User: An aspartate follows two glycines in a loop of this site on an Alphaproteobacteria 5'-deoxynucleotidase. What does a nanobody need to bind there?

Target: MPSETEASALLTFFTQAGALKDTLRSARTATGRVESVAEHSWRLAVMALVLAPTEPGLDLTRVLQLCLIHDLGEALGGDVPAPAQTTDPDRKARERQDVRSVVAALPPAQRDALIAAYDEADAGTTPEARFVKALDKLETCLQHVEGAQVPDFDFAFNLSYGRAATDAVPTIAALRRPVDDRTRARSASARASEPSTA

Starting nanobody: QVQLVESGGGLVQAGGSLRLSCAASGYTSSIFAMGWFRQAPGKEREGVAAMRVDYGITLYADSVKGRFTISRDKGKNTVYLQMDSLKPEDTATYYCAARTSKIRNAPYEHWGQGTQVTVSS

Predicted structure:
């Protein structure tokens, strides 16, 4: 049974993680609602549950952990902005700092475990992290072809988006091909709807 | 039109404290986040502290952690920056900023005029 202090710390973290439900992404659902980060992370984990067993040697538990926490720092929505200049070389450091802030209330063992999982997902060097990065890009491309059309969305950009990551994992590369076919179809449909001189 | 008015700047000796206030008005949708930024002469503007208003989640630059505290009024129209243990390097113009977009990594759209903080040694 957690102490009152431990219960308060846990509920603080759960509330902060729940903020991902109200942190929005650029993609839409099929009915036009703007997708949340939480929904993205959930579907990523569902896809991993099905696909990770088809890759030899992956630790399924670790894959699922990485899926669930990889965007945890987005609970703050990237609130500490970059310098006024157009480049942002420190964006990843600020994202990591956001993760540290979100997990700060947790007891040290749980806090350190989540930070380690975030760092693994971000570095992308373990087989599990490479798999999750590949799947994350696939999930994003899939969401854009399934979702209601966003005005002026550049579907052609998605044909190159995350290509290196998805190519690195053969099963995911194979799934990317029919998703890209749908991206090309959406790109053609969007062009047909545009004014000819615009 | 979101309008932000800062107050509370001034001159203080090293080791002292100041409390900045930022009053927000004129918004038609919920403010998603409010933050404090600073710019010293000849330097780039940098983020100091931010608060996600709906959940109360806070973030601090490493240079101010443990010394500065962002908070807000229960009425949701004023944000504060309590600055303790001030150092000469904290000397800057401090700006309040707000954003209304819930889209991740969206920029801060609304800015105050700034208030000067000068920390003498």
């Amino acid at each position: 049974m957690p102490s009152e202090t431990e219960a308060s710390a846990l509920l603080t973290f759960f509330t902060q993680a729940g903020a991902l439900k109200d942190t929005l992404r650029s993609a839409r659902t099929a009915t036009g609602r703007v997708e949340s980060v939480a929904e993205h992370s959930w579907r990523l984990a569902v896809m991993a549950l099905v696909l990770a067993p088809t890759e030899p040697g992956l630790d399924l538990t670790r894959v699922l952990q990485l899926c669930l926490i990889h965007d945890l720092g987005e609970a703050l929505g990237g609130d500490v902005p970059a310098p006024a200049q157009t480049t942002d070389p420190d964006r990843k450091a600020r994202e990591r700092q956001d993760v540290r802030s979100v997990v700060a209330a947790l007891p040290p063992a749980q806090r350190d475990a989540l930070i380690a999982a975030y760092d693994e997902a971000d570095a992308g060097t373990t087989p599990e992290a490479r798999f999750v990065k590949a799947l994350d890009k696939l999930e994003t491309c899939l969401q854009h072809v399934e979702g209601a059309q966003v005005p002026d969305f550049d579907f052609a950009f998605n044909l190159s988006y995350g290509r290196a990551a998805t190519d690195a994992v053969p099963t995911i590369a194979a799934l990317r091909r029919p998703v890209d076919d749908r991206t090309r179809a959406r790109s053609a449909s969007a062009r047909a709807s545009e004014p000819s001189t615009a | 039109q979101v309008q932000l008015v800062e107050s509370g700047g001034g001159l203080v000796q090293a080791g002292g404290s100041l409390r900045l206030s930022c009053a927000a008005s004129g918004y038609t949708s919920s403010i998603f986040a409010m933050g404090w930024f600073r710019q010293a002469p000849g330097k780039e503007r940098e983020g100091v502290a931010a608060m996600r208003v709906d959940y109360g989640i806070t973030l601090y630059a490493d240079s101010v952690k443990g010394r500065f505290t962002i908070s807000r009024d229960k009425g949701k129209n004023t944000v504060y920056l309590q600055m303790d243990s001030l150092k000469p390097e904290d000397t800057a113009t401090y700006y309040c900023a707000a954003r209304t977009s819930k889209i991740r990594n969206a920029p801060y759209e609304h800015w105050g005029q700034g208030t000067q903080v000068t920390v003498s040694s």

Advisor: Every structure and outcome here is a computed prediction, not an assay result. That aspartate is target Asp79, with both chains numbered sequentially.

User: What do the binder mutations p.Ile57Leu and p.Tyr108Gly do?

Advisor: Ile57 in CDR2 touches target Gln16, Ala75 and Leu76; Tyr108 in CDR3 contacts target Pro81 and bonds to Asp79's backbone. The pair is predicted to destabilize the complex severely. No reliable pose emerges, and neither mutation can be singled out.

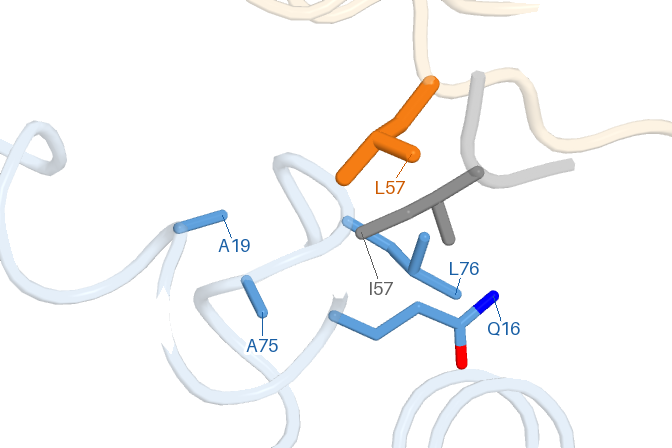
Binder p.Ile57Leu, old side chain gray and new orange, with target Gln16, Ala75 and Leu76 in blue. Each close-up shows one of several predicted models, with close polar atoms joined by dashes; a bond that most other predictions lack is treated as absent in the text.

User: And p.Lys102Arg?

Advisor: Lys102 in CDR3 pairs backbones with target Leu24. The mutant is less likely to bind, by the model. Arginine adds a salt bridge to target Asp22, but binder contacts with target Gly18 and Gln97 disappear, perhaps outweighing it.

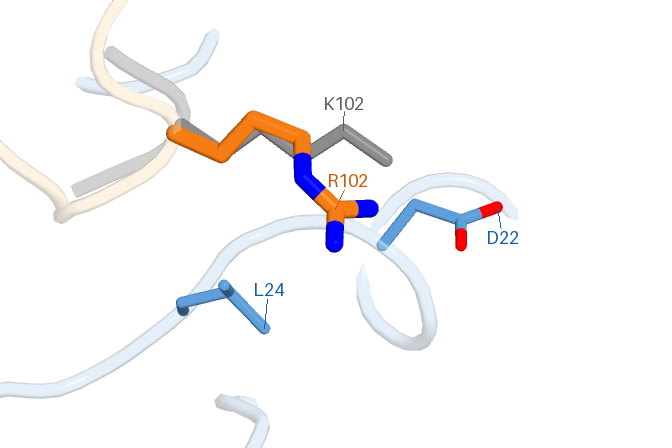
Mutation p.Lys102Arg beside target Asp22 and Leu24.

User: What about p.Tyr55Met with p.Arg104Tyr?

Advisor: Tyr55 in CDR2 lies against target Gly18 and Ala19 and hydrogen-bonds to Asp22; Arg104 in CDR3 salt-bridges target Glu74. Binding is predicted to weaken greatly. There is no dependable pose, possibly because two polar anchors go at once.

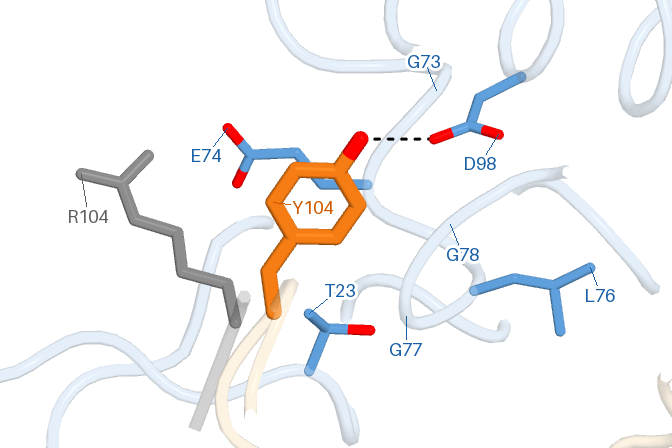
Mutation p.Arg104Tyr near target Thr23 and Glu74.

User: And p.Ala50Arg with p.Leu59Lys?

Advisor: In CDR2, Ala50 touches target Asp79, and Leu59 touches target Leu76, Val80 and Asp98. The modelled interface improves, making this the current lead. Both new residues salt-bridge Asp79, and Lys59 also pairs with Asp98. Complementing this acidic patch probably helps, though the credit cannot be divided.

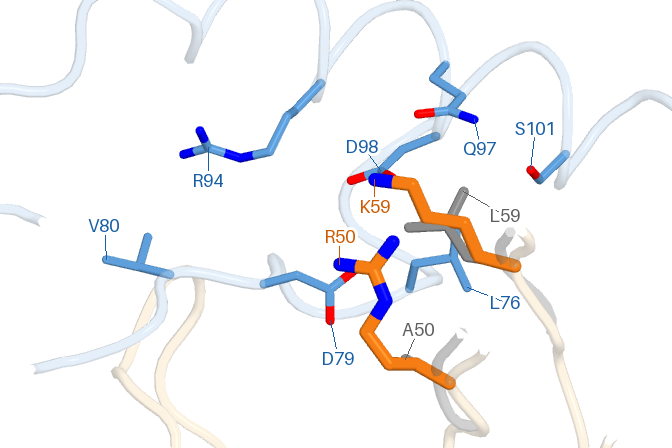
Mutations p.Ala50Arg and p.Leu59Lys with target Asp79 and Asp98.

User: How do p.Arg52Ser and p.Lys102Ser fare on that lead?

Advisor: Arg52 in CDR2 hydrogen-bonds to target Thr23 and the backbones of Ala19, Asp22 and Ala75; Lys102 meets target Leu24. The pair is predicted to weaken binding. Ser102 keeps its contacts while Ser52 only grazes target Leu76, suggesting that the lost arginine network matters.

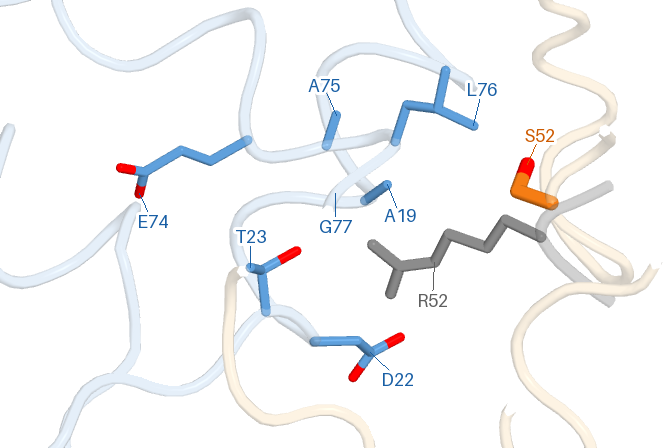
Mutation p.Arg52Ser among target Ala19, Asp22, Thr23 and Ala75.

User: What of p.Tyr55Ile with p.Tyr108Met?

Advisor: Tyr55 bonds to target Asp22; Tyr108 rests on target Asp79 and pairs backbones with Val80. The model finds binding far less likely and cannot place the mutant reliably. Losing both aromatic rings may cost too much packing.

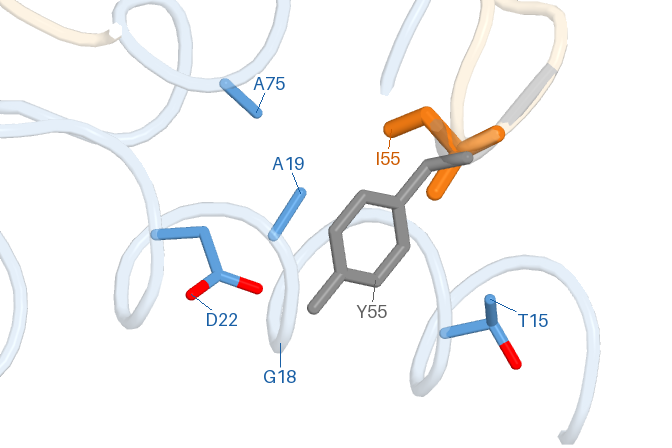
Mutation p.Tyr55Ile near target Gly18, Ala19 and Asp22.

User: And p.Ile57Gln alone?

Advisor: Ile57 sits against target Gln16, Ala75 and Leu76. Glutamine is predicted to destabilize the complex greatly. No trustworthy pose results; a polar amide plausibly suits this largely nonpolar patch poorly.

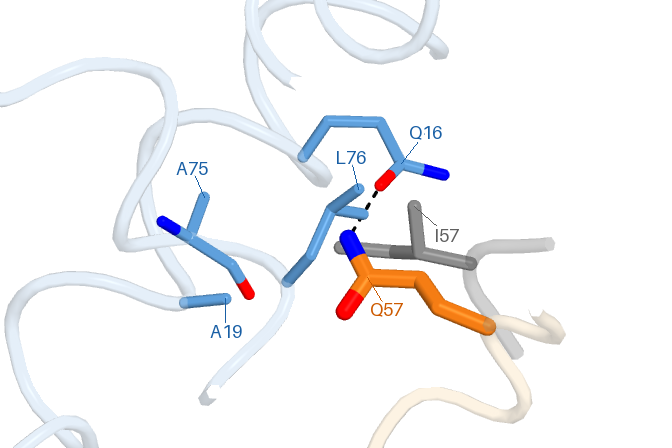
Mutation p.Ile57Gln beside target Gln16, Ala75 and Leu76.

User: What about p.Tyr55Thr with p.Ile57Ala?

Advisor: Together, the old residues cover target Gln16, Gly18, Ala19, Asp22, Ala75 and Leu76. Predicted binding weakens sharply. The pose is uncertain, but smaller side chains would probably leave this surface uncovered.

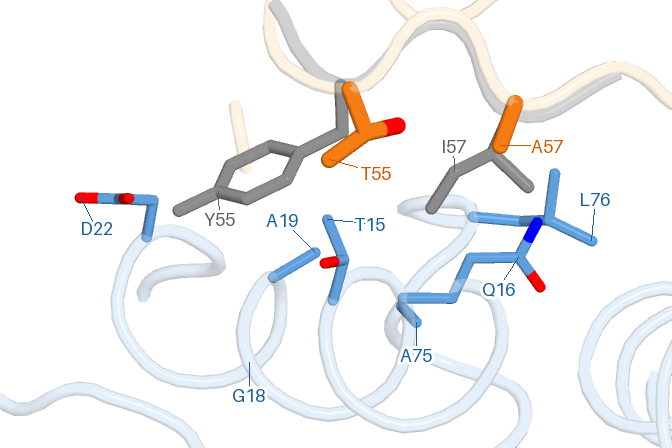
Mutations p.Tyr55Thr and p.Ile57Ala, laid onto the earlier pose, with target Ala19, Asp22 and Ala75.

User: And p.Lys59Ser?

Advisor: Lys59 salt-bridges target Asp79 and Asp98. Serine is predicted to stabilize the complex and joins Arg50 in the current lead. It hydrogen-bonds to target Asp98 and Ser101, while binder Arg50 gives up its Asp79 bridge and reaches target Leu76 and Gly77's backbone. A smaller neighbour may let the arginine settle.

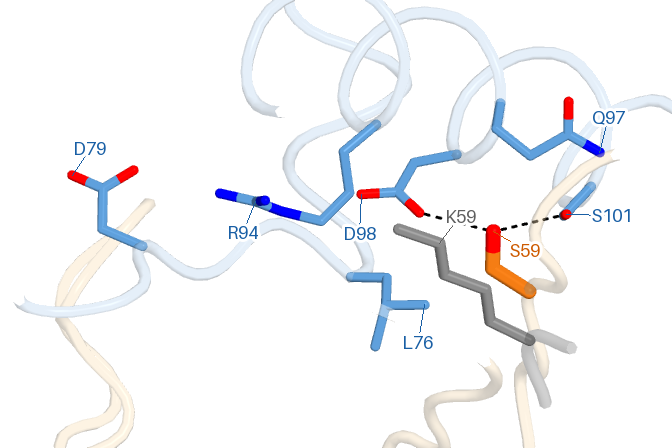
Mutation p.Lys59Ser with target Asp79, Asp98 and Ser101.

User: What do p.Arg50Asn and p.Ile57Leu do?

Advisor: Arg50 now salt-bridges target Asp98 and bonds to Gly77; Ile57 touches target Gln16 and Ala75. The modelled interface deteriorates badly. Leu57 retains that packing, but Asn50 merely brushes target Leu76, so losing arginine's reach and charge seems the likelier cause.

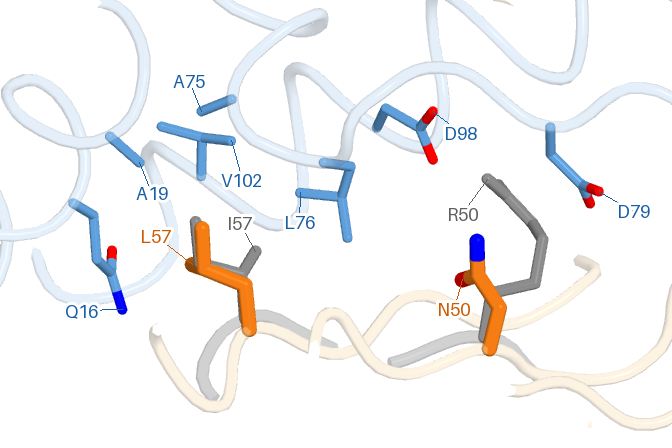
Mutations p.Arg50Asn and p.Ile57Leu near target Ala75, Leu76 and Asp98.

User: And p.Arg52Lys?

Advisor: Arg52 ties target Thr23 to the backbones of Ala19, Asp22 and Ala75. Lysine is predicted to weaken binding greatly. Of those bonds, only the one to Ala75 survives. Charge alone apparently cannot replace arginine's branched array of hydrogen-bond donors.

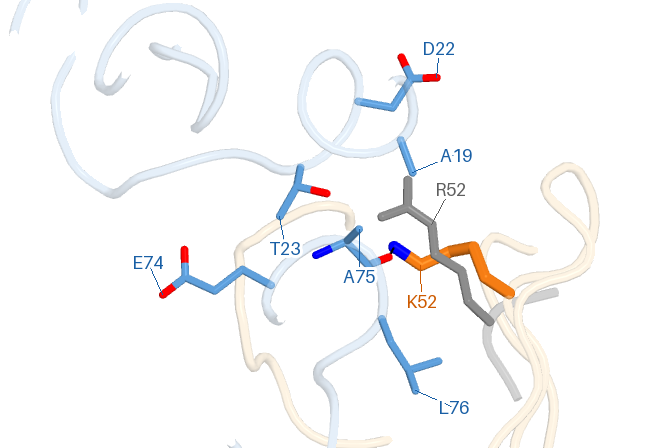
Mutation p.Arg52Lys among target Ala19, Asp22, Thr23 and Ala75.

User: What about p.Lys102Trp?

Advisor: Lys102 lies against target Leu24, backbone bonded to backbone. This mutant is far less likely to bind, by the model. Tryptophan keeps both interactions, so local contacts offer no explanation, although binder Arg50 loses its hold on target Leu76 and Gly77.

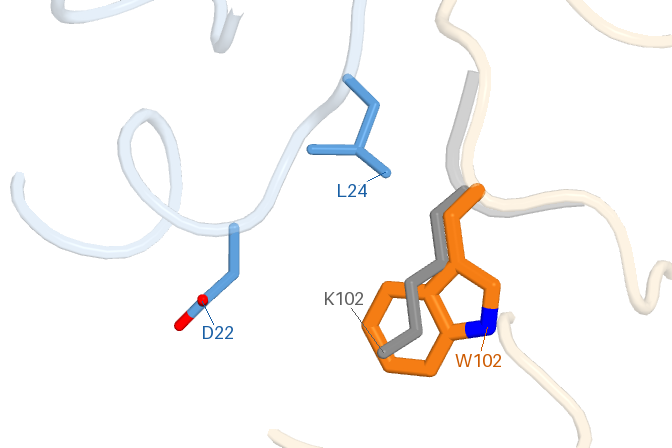
Mutation p.Lys102Trp beside target Asp22 and Leu24.

User: And p.Ser59Asn?

Advisor: Ser59 hydrogen-bonds to target Asp98 and Ser101. The modelled interface deteriorates. Asparagine loses the Asp98 bond and touches target Leu76, while binder Arg50 loses packing against target Leu76 and Arg94. The larger amide may crowd its neighbour.

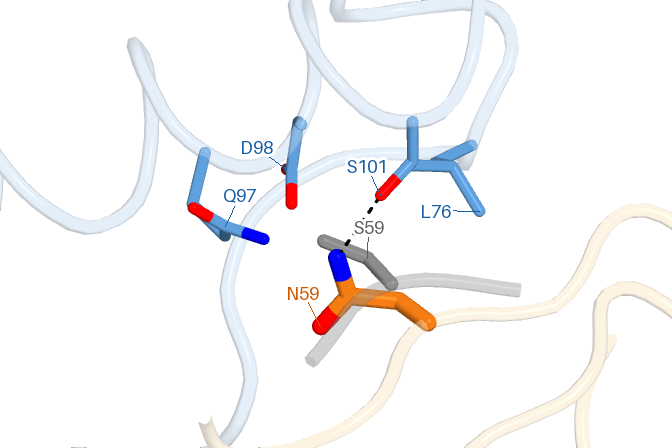
Mutation p.Ser59Asn with target Leu76, Asp98 and Ser101.

User: How do p.Tyr55His and p.Ile103Leu fare?

Advisor: Tyr55 spans target Thr15, Gly18, Ala19 and Asp22; Ile103 in CDR3 touches target Leu24 and Arg25. The pair is predicted to destabilize the complex. Leucine preserves its contacts, but histidine loses Thr15, Gly18 and the Asp22 hydrogen bond, suggesting that its ring falls short.

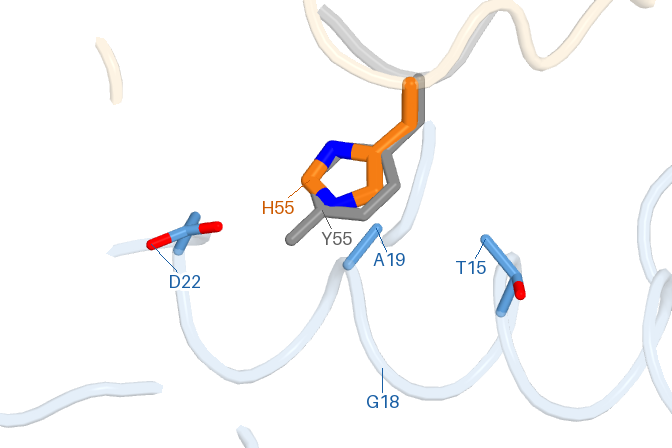
Mutation p.Tyr55His against target Thr15, Gly18, Ala19 and Asp22.

User: What of p.Arg50Leu with p.Ser59Ile?

Advisor: Both old side chains bond to target Asp98. Predicted binding weakens steeply. The replacements touch target Val80 and Pro81, and Ile59 packs widely, but hydrocarbon contact probably cannot compensate for depriving Asp98 of polar partners.

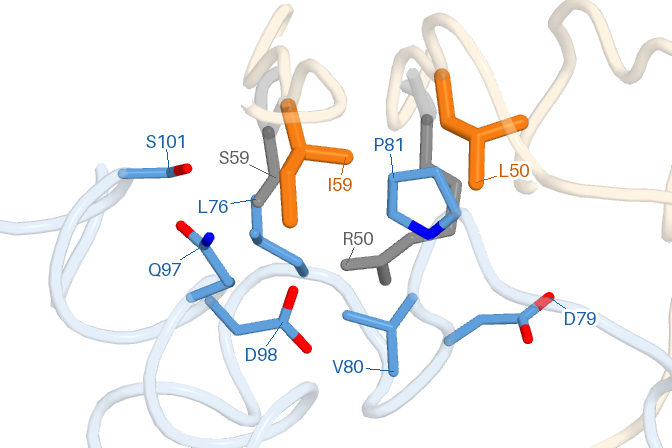
Mutations p.Arg50Leu and p.Ser59Ile near target Val80, Pro81 and Asp98.

User: And p.Ala106Leu?

Advisor: Ala106 in CDR3 pairs backbones with target Asp79. By the model, binding becomes less likely. Leucine loses that bond and only skims target Asp79 and Val80, perhaps because its bulk displaces the loop.

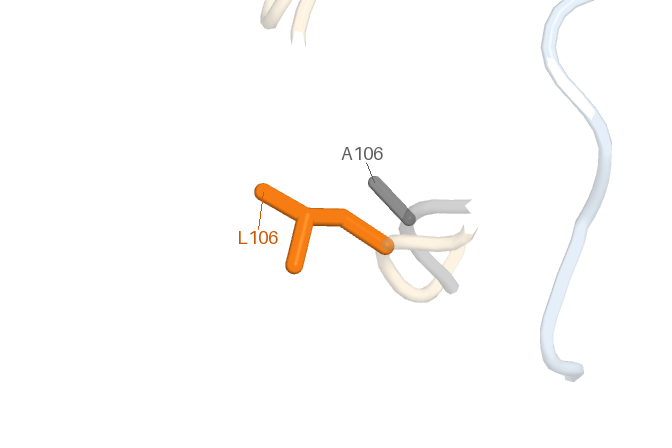
Mutation p.Ala106Leu, with no target residue close enough to draw.

User: What about p.Ala106Ser with p.Pro107Lys?

Advisor: Ala106 bonds to target Asp79, and neighbouring Pro107 touches target Asp79 and Pro81. Predicted binding is essentially unchanged, so the current lead stays. Ser106 keeps the backbone bond and Lys107 still touches Asp79, which may suffice even though binder Asn105 loses its bond there.

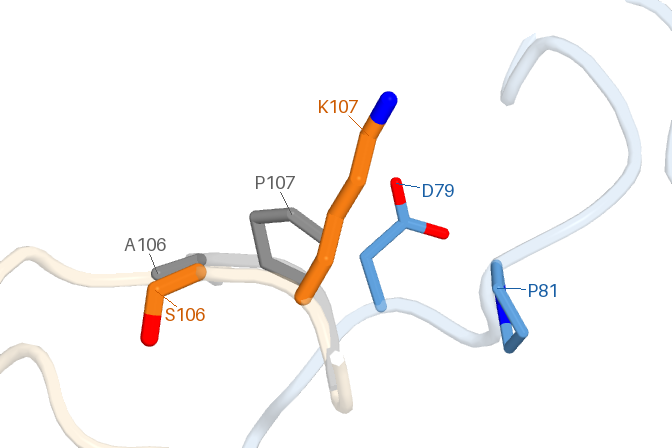
Mutations p.Ala106Ser and p.Pro107Lys beside target Asp79 and Pro81.

User: Which design is best overall?

Advisor: The mutant carrying p.Ala50Arg and p.Leu59Ser relative to the start. It is predicted to strengthen binding greatly, and its interface is modelled with confidence.

Final nanobody: QVQLVESGGGLVQAGGSLRLSCAASGYTSSIFAMGWFRQAPGKEREGVARMRVDYGITSYADSVKGRFTISRDKGKNTVYLQMDSLKPEDTATYYCAARTSKIRNAPYEHWGQGTQVTVSS

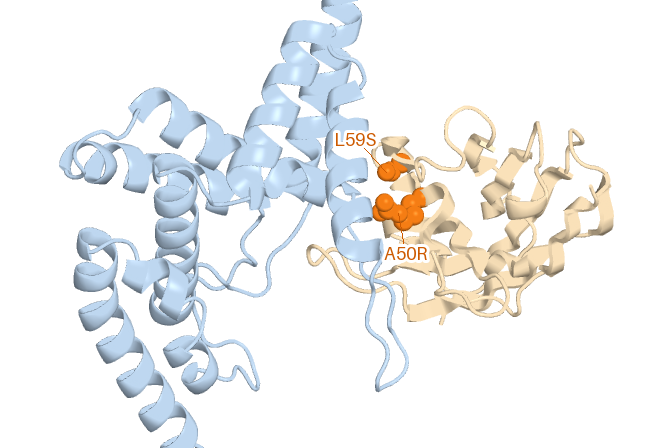
The final complex, target pale blue and binder pale orange, with side chains that differ from the start as orange spheres.

User: What does this target want from a binder?

Advisor: In CDR2, the predictions favor Arg50 and a small, polar Ser59 facing target Asp98, with Arg52 donating hydrogen bonds to the target's backbone. They favor Tyr55 lying along the helix bearing target Asp22, and nonpolar Ile57 against target Gln16 and Ala75.

In CDR3, they favor backbone pairing with target Leu24 and Asp79, keeping Lys102 and a small residue at position 106. Binder Arg104 salt-bridges target Asp71 and Glu74, though no mutant isolates its contribution.

They disfavor shortening Arg52, replacing Tyr55 (seen only in paired mutations), putting a polar amide at 57, adding bulk at 102 or 106, and facing the acidic patch with hydrophobic residues at both 50 and 59.